# Shaping a minibinder against a bacterial rhodanese domain

The target is a bacterial rhodanese domain-containing protein, possibly one domain of a longer chain. Its binding site is made mostly of loops, with contributions from helices and a short stretch of strand.

Target sequence: MEPTIICDELFMRLGDEDVLVLDCRDAMDWERFEIHIPGALRMTASEIARDLGMLPDDELIVLCGTTQDCADIRRICRVLRLRGRNAVCLAGGLHAWVTGGYPTERHARAPSHAHR

The 71-residue starting minibinder: SPEERAEAILEQLYEDYPTLRGVVETANPGDALPTASLIRPLMKILEAQGFSEEQARAVREYFEEAHRRAQ

This is the structural model for those sequences.
Amino acid sequence: MEPTIICDELFMRLGDEDVLVLDCRDAMDWERFEIHIPGALRMTASEIARDLGMLPDDELIVLCGTTQDCADIRRICRVLRLRGRNAVCLAGGLHAWVTGGYPTERHARAPSHAHR
Amino acid sequence: SPEERAEAILEQLYEDYPTLRGVVETANPGDALPTASLIRPLMKILEAQGFSEEQARAVREYFEEAHRRAQ
């Protein structure tokens, strides 16, 4: 099946020049839980599928979901690998990361909520 | 100007990869303050797309200057 990386291994590699973390949570989960893995770039599975050509092909790409790898994240991981990217899924997703006590980063603050 | 150069590079990248505009906006909402979380992945994307070191530096300096102004 799709390869995984456990939280401890990802933690040891945070900040490496050859690791890119993509936070693939849907809008509801992203907005509800306003933290992410440090350095993670938010990119949904649909966005990855549309524009995966922009993603590097010589780095480890870690896909982060809310909890365990769901079908959507496993599917996009397989698509990325078929397109020559070194993609893996974070075992246990953000839930495992947070419950394991690993560092987090807050979402960038949105501007005022006034109608726009 | 350096700002206009960086903006032109970004607009070209957004034309090629339309979802990236939303990705950048999520990381830098309302052009308020780019975080280190945005700069590093964006530099990797620019490199992967074959932009020159000079072009990548222009974009990095653009975001770093915005960050300095906000402090």

Every structure here, and every gain, loss or lack of change, is computed rather than measured. Each design is made from, and compared with, the best design so far.

## T19V and V23L

Binder T19 lies against target E47, R50 and D51, hydrogen bonding to D51, while binder V23, also in helix 2, touches target L41. Changing them to valine and leucine has a strongly negative predicted effect. No reliable complex emerges. The lost hydroxyl, the bulkier leucine or both could be responsible.

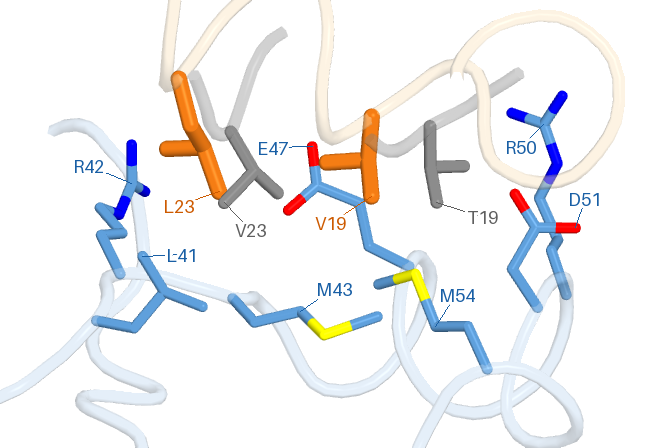
T19V and V23L overlaid on the earlier pose near target L41, E47 and D51, with old side chains gray, new ones orange and target residues blue. Here and below, any dashes link polar atoms that lie close in one sampled model; the text goes by what most predictions agree on, which may be fewer bonds.

## Y17F

Y17F removes the hydroxyl from a binder loop tyrosine that rests on target D51, G53 and M54. The predicted effect is negative, and the binder's placement becomes uncertain. Since the ring is retained, its polar tip seems to matter.

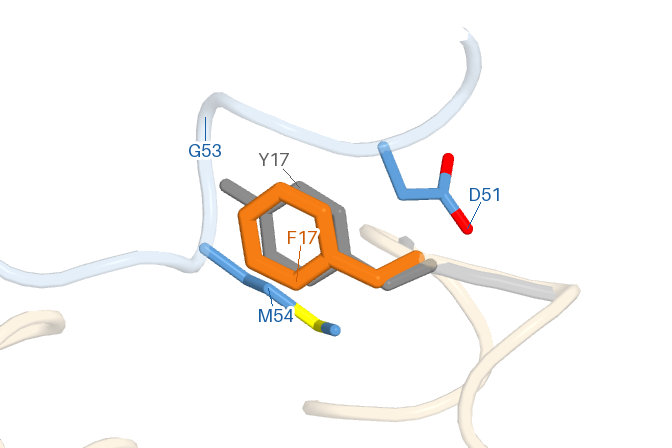
Y17F beside target D51, G53 and M54.

## I45F

Binder I45, in helix 3, only grazes target L41 and M54. With phenylalanine here, the predicted effect is strongly negative. The binder cannot be placed with confidence, perhaps because a rigid ring needs more room than this position offers.

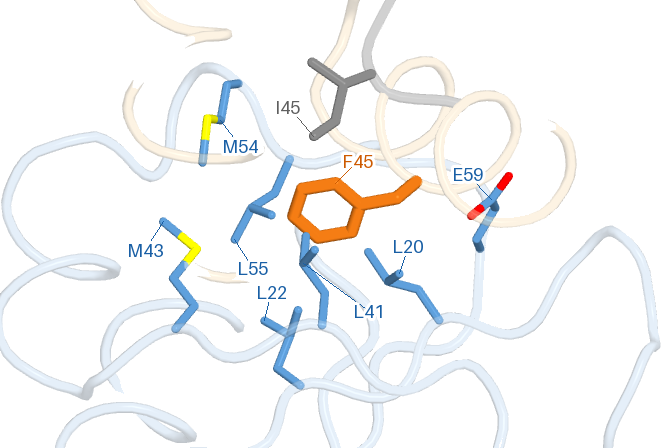
I45F overlaid on the earlier pose near target L20, L41 and M54.

## R40N

Binder R40 forms a salt bridge with target E17 and a hydrogen bond to the backbone of target G15. Substituting asparagine has a negative predicted effect and leaves the binding mode unresolved. The short, neutral amide probably cannot replace arginine's reach and charge.

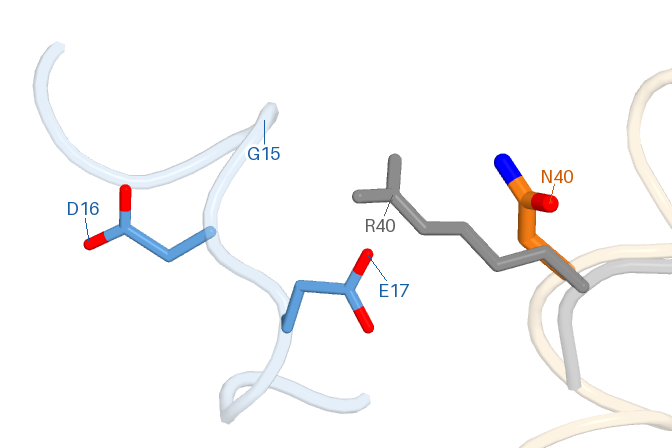
R40N near target G15, D16 and E17.

## V23R and I45A

These mutations put a charge at binder V23, which contacts target L41, and shorten binder I45, at the fringe of target L41 and M54. Together their predicted effect is strongly negative, with no dependable structure. Burying arginine and removing hydrophobic surface are both plausible costs.

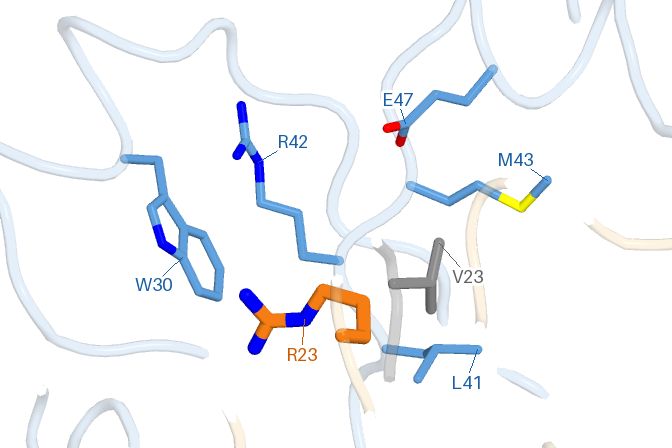
V23R overlaid on the earlier pose near target L41, R42 and M43.

## P34V and S37N

In binder helix 3, P34 has no consistent partner, and S37 only brushes target G39, A40 and E105. They become valine and asparagine, and the predicted effect is strongly positive.

The binder shifts position. Its V34 meets target G39, while its N37 touches target L20 and hydrogen bonds to the G39 backbone. Binder L33 reaches target P38, and binder D31 approaches the like-charged target E105, while contacts with target W30, A108 and A110 are lost. The longer amide may anchor the helix, and removing proline may help it settle, but their contributions cannot be separated. Both mutations carry forward.

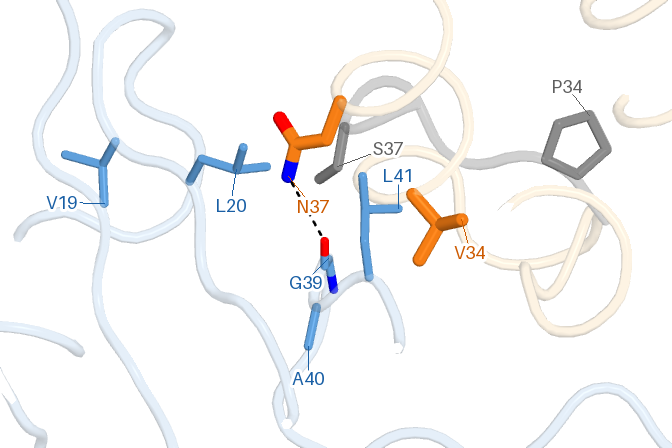
P34V and S37N near target L20 and G39, with the old binder overlaid on the new pose.

## P18R

Binder P18, at the start of helix 2, makes marginal contact with target D51. Arginine here has a neutral predicted effect and is not kept. It forms a backbone hydrogen bond to target D51 but brings positive charge near target R50, so gain and cost may cancel.

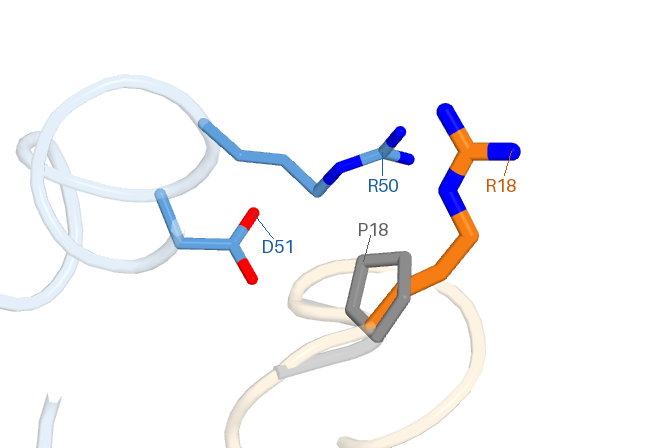
P18R beside target R50 and D51.

## T26S

T26S takes a methyl group from a binder residue lying against target R42. The prediction is essentially unchanged, and threonine stays. Serine maintains the contact, suggesting that the methyl adds little.

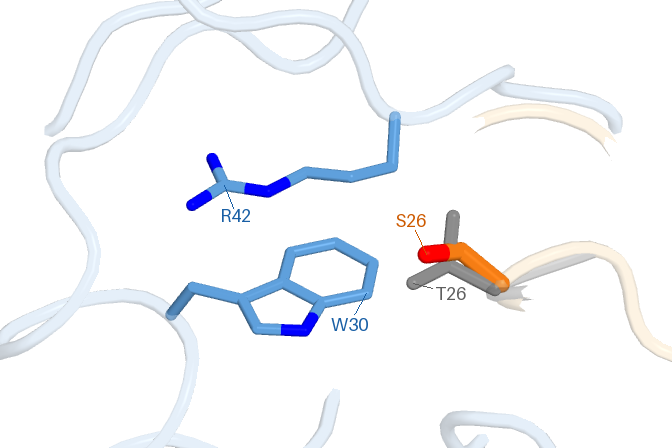
T26S near target W30 and R42.

## Y17L

Leucine replaces binder Y17, which now touches target D51 and M54. The predicted effect is negative. Both contacts survive, although binder T19 loses touch with target R50. Taken with Y17F, this suggests that a purely hydrophobic side chain cannot stand in for tyrosine.

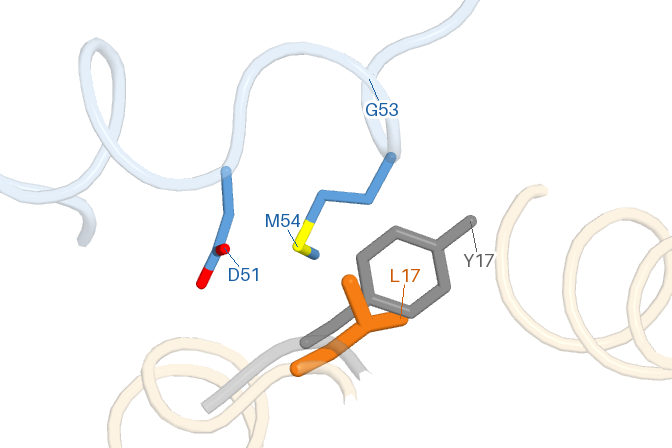
Y17L beside target D51, G53 and M54.

## T19E

Binder T19, which sits among target E47, R50 and D51 and hydrogen bonds to D51, becomes glutamate. This has a strongly negative predicted effect. Glutamate gains a salt bridge with target R50 but lies near the acidic E47 and loses the side-chain hydrogen bond to D51. Those costs apparently outweigh the new ion pair.

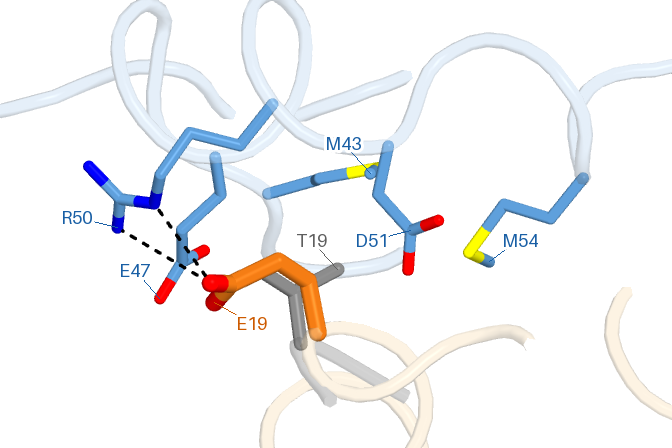
T19E among target E47, R50 and D51.

## L20W

Binder L20 rests against target M54. When it is enlarged to tryptophan, the predicted effect is negative. The ring also reaches target L41, while binder T19 trades target R50 for M43 and M54. The added bulk may push this polar neighbor out of position.

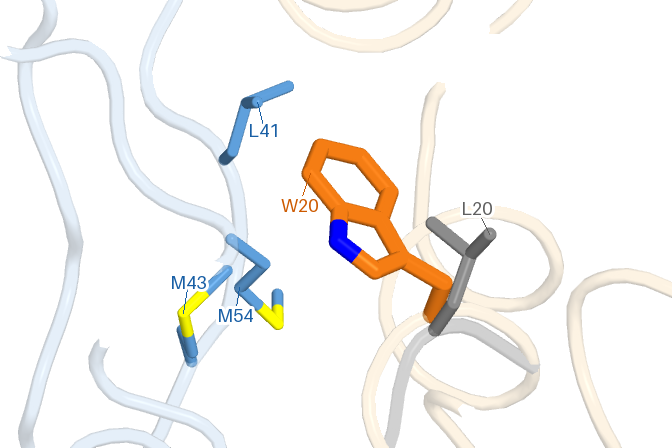
L20W against target L41, M43 and M54.

## P18R and V23D

Arginine again replaces binder P18, near target D51, while aspartate replaces binder V23, now touching target L41 and M43. The predicted effect is strongly negative, and no convincing complex forms. Because P18R alone is neutral, V23D is the likely cause: a carboxylate is costly to bury against hydrophobic side chains.

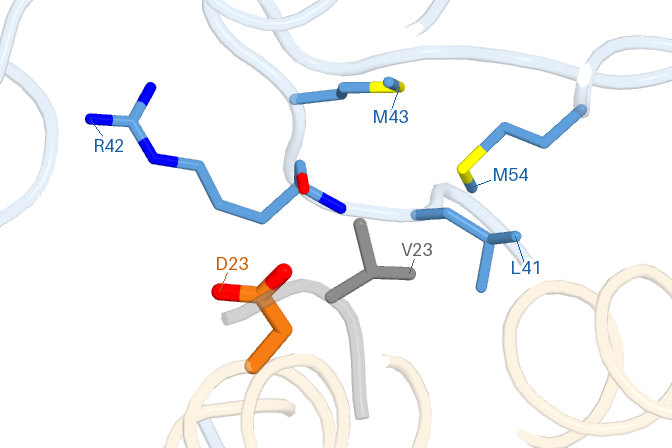
V23D overlaid on the earlier pose near target L41 and M43.

## D16T and V34F

Binder D16, in helix 1, skims target D51, and binder V34 sits on target G39. For threonine and phenylalanine together, the predicted effect is negative. Binder T16 stays peripheral, F34 finds no stable partner, and N37 loses target L20, although binder D31 and L33 gain contacts. A poorly fitting ring is plausible, but neither mutation is tested alone.

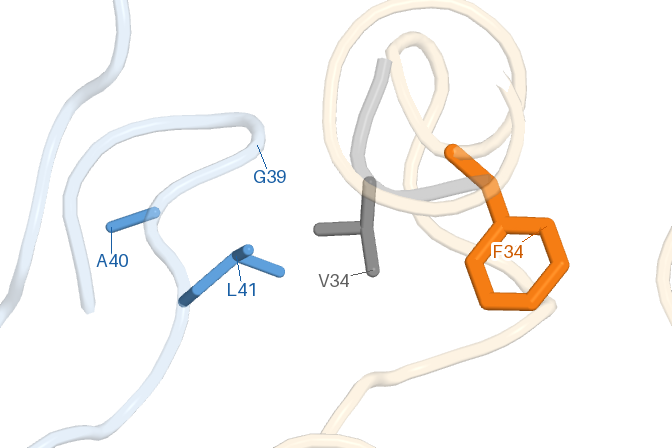
V34F near target G39, A40 and L41.

## T19S

T19S keeps the binder hydroxyl that bonds to target D51 but removes a methyl from a residue also touching target E47 and R50. The predicted effect is positive. Serine preserves the bonds to target D51 and adds hydrogen bonds to R50 and the E47 backbone, probably because the smaller side chain orients more freely. The mutation joins the best design so far.

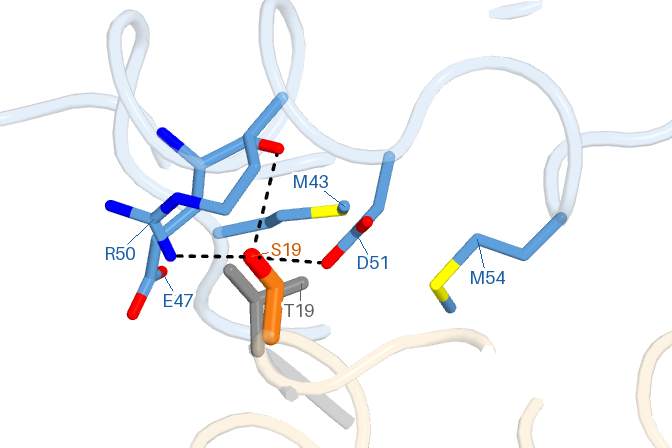
T19S among target E47, R50 and D51.

## D31S

Binder D31 occupies a loop close to target E105, another acidic residue. Changing it to serine has a positive predicted effect. The hydroxyl hydrogen bonds to target E105, apparently turning repulsion into attraction. This mutation also carries forward.

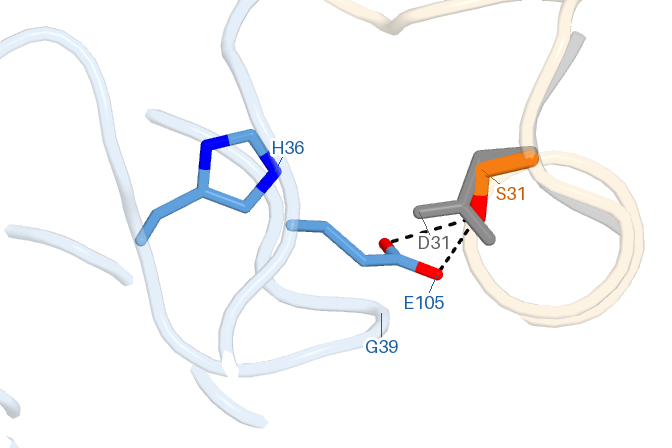
D31S near target H36, G39 and E105.

## L38I

Binder L38, in glancing contact with target L41, becomes isoleucine. The predicted effect is neutral, so leucine remains. The contact is just as faint afterward, which may explain why branching matters little.

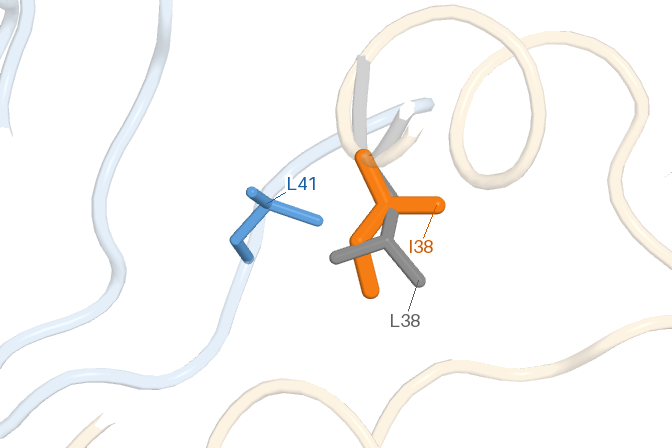
L38I beside target L41.

## N37Y

Binder N37 touches target L20 and bonds to the backbone of target G39. Tyrosine here produces a strongly negative predicted effect. It contacts target V19, L20, V21 and G39 and bonds to the G15 backbone instead. Meanwhile, binder V34 loses target G39, binder N28 loses target A108, and binder S19 loses its bond to target E47. The ring seems to gain contacts by unsettling the wider interface.

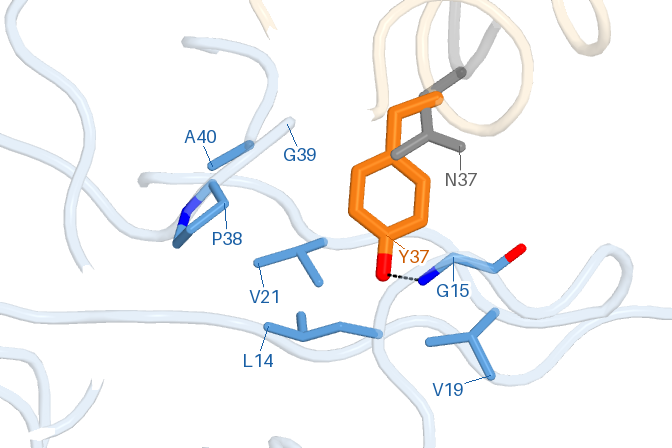
N37Y among target G15, V19, V21 and G39.

## N37V and R40K

Valine replaces binder N37, the partner of target L20 and G39. Lysine replaces binder R40, which now bonds to the backbones of target E17 and V19 and pairs with E59. The combined predicted effect is strongly negative. Valine touches target L41 and loses the G39 bond, while lysine keeps the E17 bond and E59 salt bridge but loses V19. Either missing hydrogen bond could contribute.

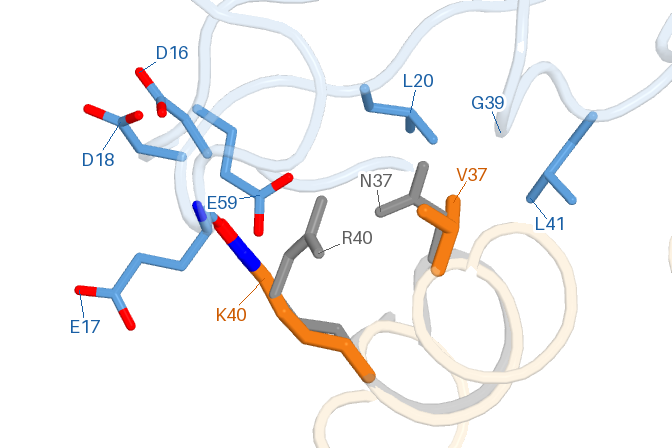
N37V and R40K near target E17, G39, L41 and E59.

## P29L

Binder P29, in a loop, now has no persistent target contact. With leucine, the predicted effect is neutral, and proline is retained. The new side chain only brushes target S112, and binder L38 settles against target L41, apparently to little benefit.

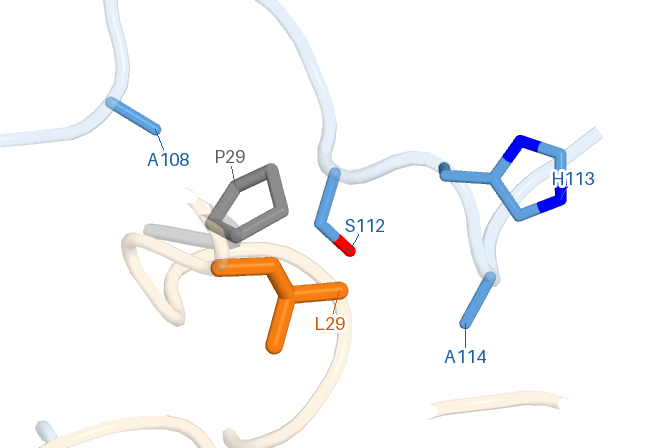
P29L near target A108 and S112.

## T19S, D31S, P34V and S37N together

The best design overall carries these four mutations. Relative to the start, their predicted effect is strongly positive, and the interface is modelled with confidence.

Final sequence: SPEERAEAILEQLYEDYPSLRGVVETANPGSALVTANLIRPLMKILEAQGFSEEQARAVREYFEEAHRRAQ

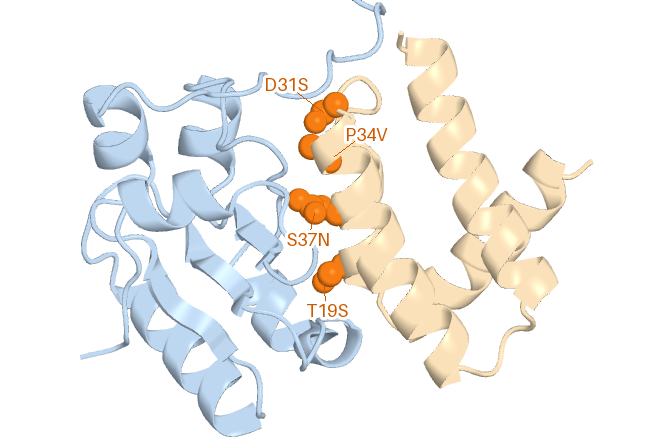
The final complex, with the target pale blue, the binder pale orange and the side chains of T19S, D31S, P34V and S37N as orange spheres.

## What this target wants from a binder

The predictions favor moderately sized hydrophobic side chains at binder L20, V23 and I45, covering target L41, M43 and M54. Beside this patch, they prefer tyrosine at binder position 17 and a small hydroxyl at 19, where serine bonds to target E47, R50 and D51.

Along the target's loops, they favor binder S31 facing target E105, binder V34 and N37 against target G39, and binder R40 reaching the backbone of target E17 and V19. Binder R40 and K44 also supply positive charge for target E59, with K44 reaching target D58 as well.

Binder positions 18, 26, 29 and 38 tolerate the substitutions tried. The predictions argue against charge at binder position 23, acids at 19 or 31, and large rings at 20, 37, 45 and possibly 34, even where the larger side chain touches more of the target.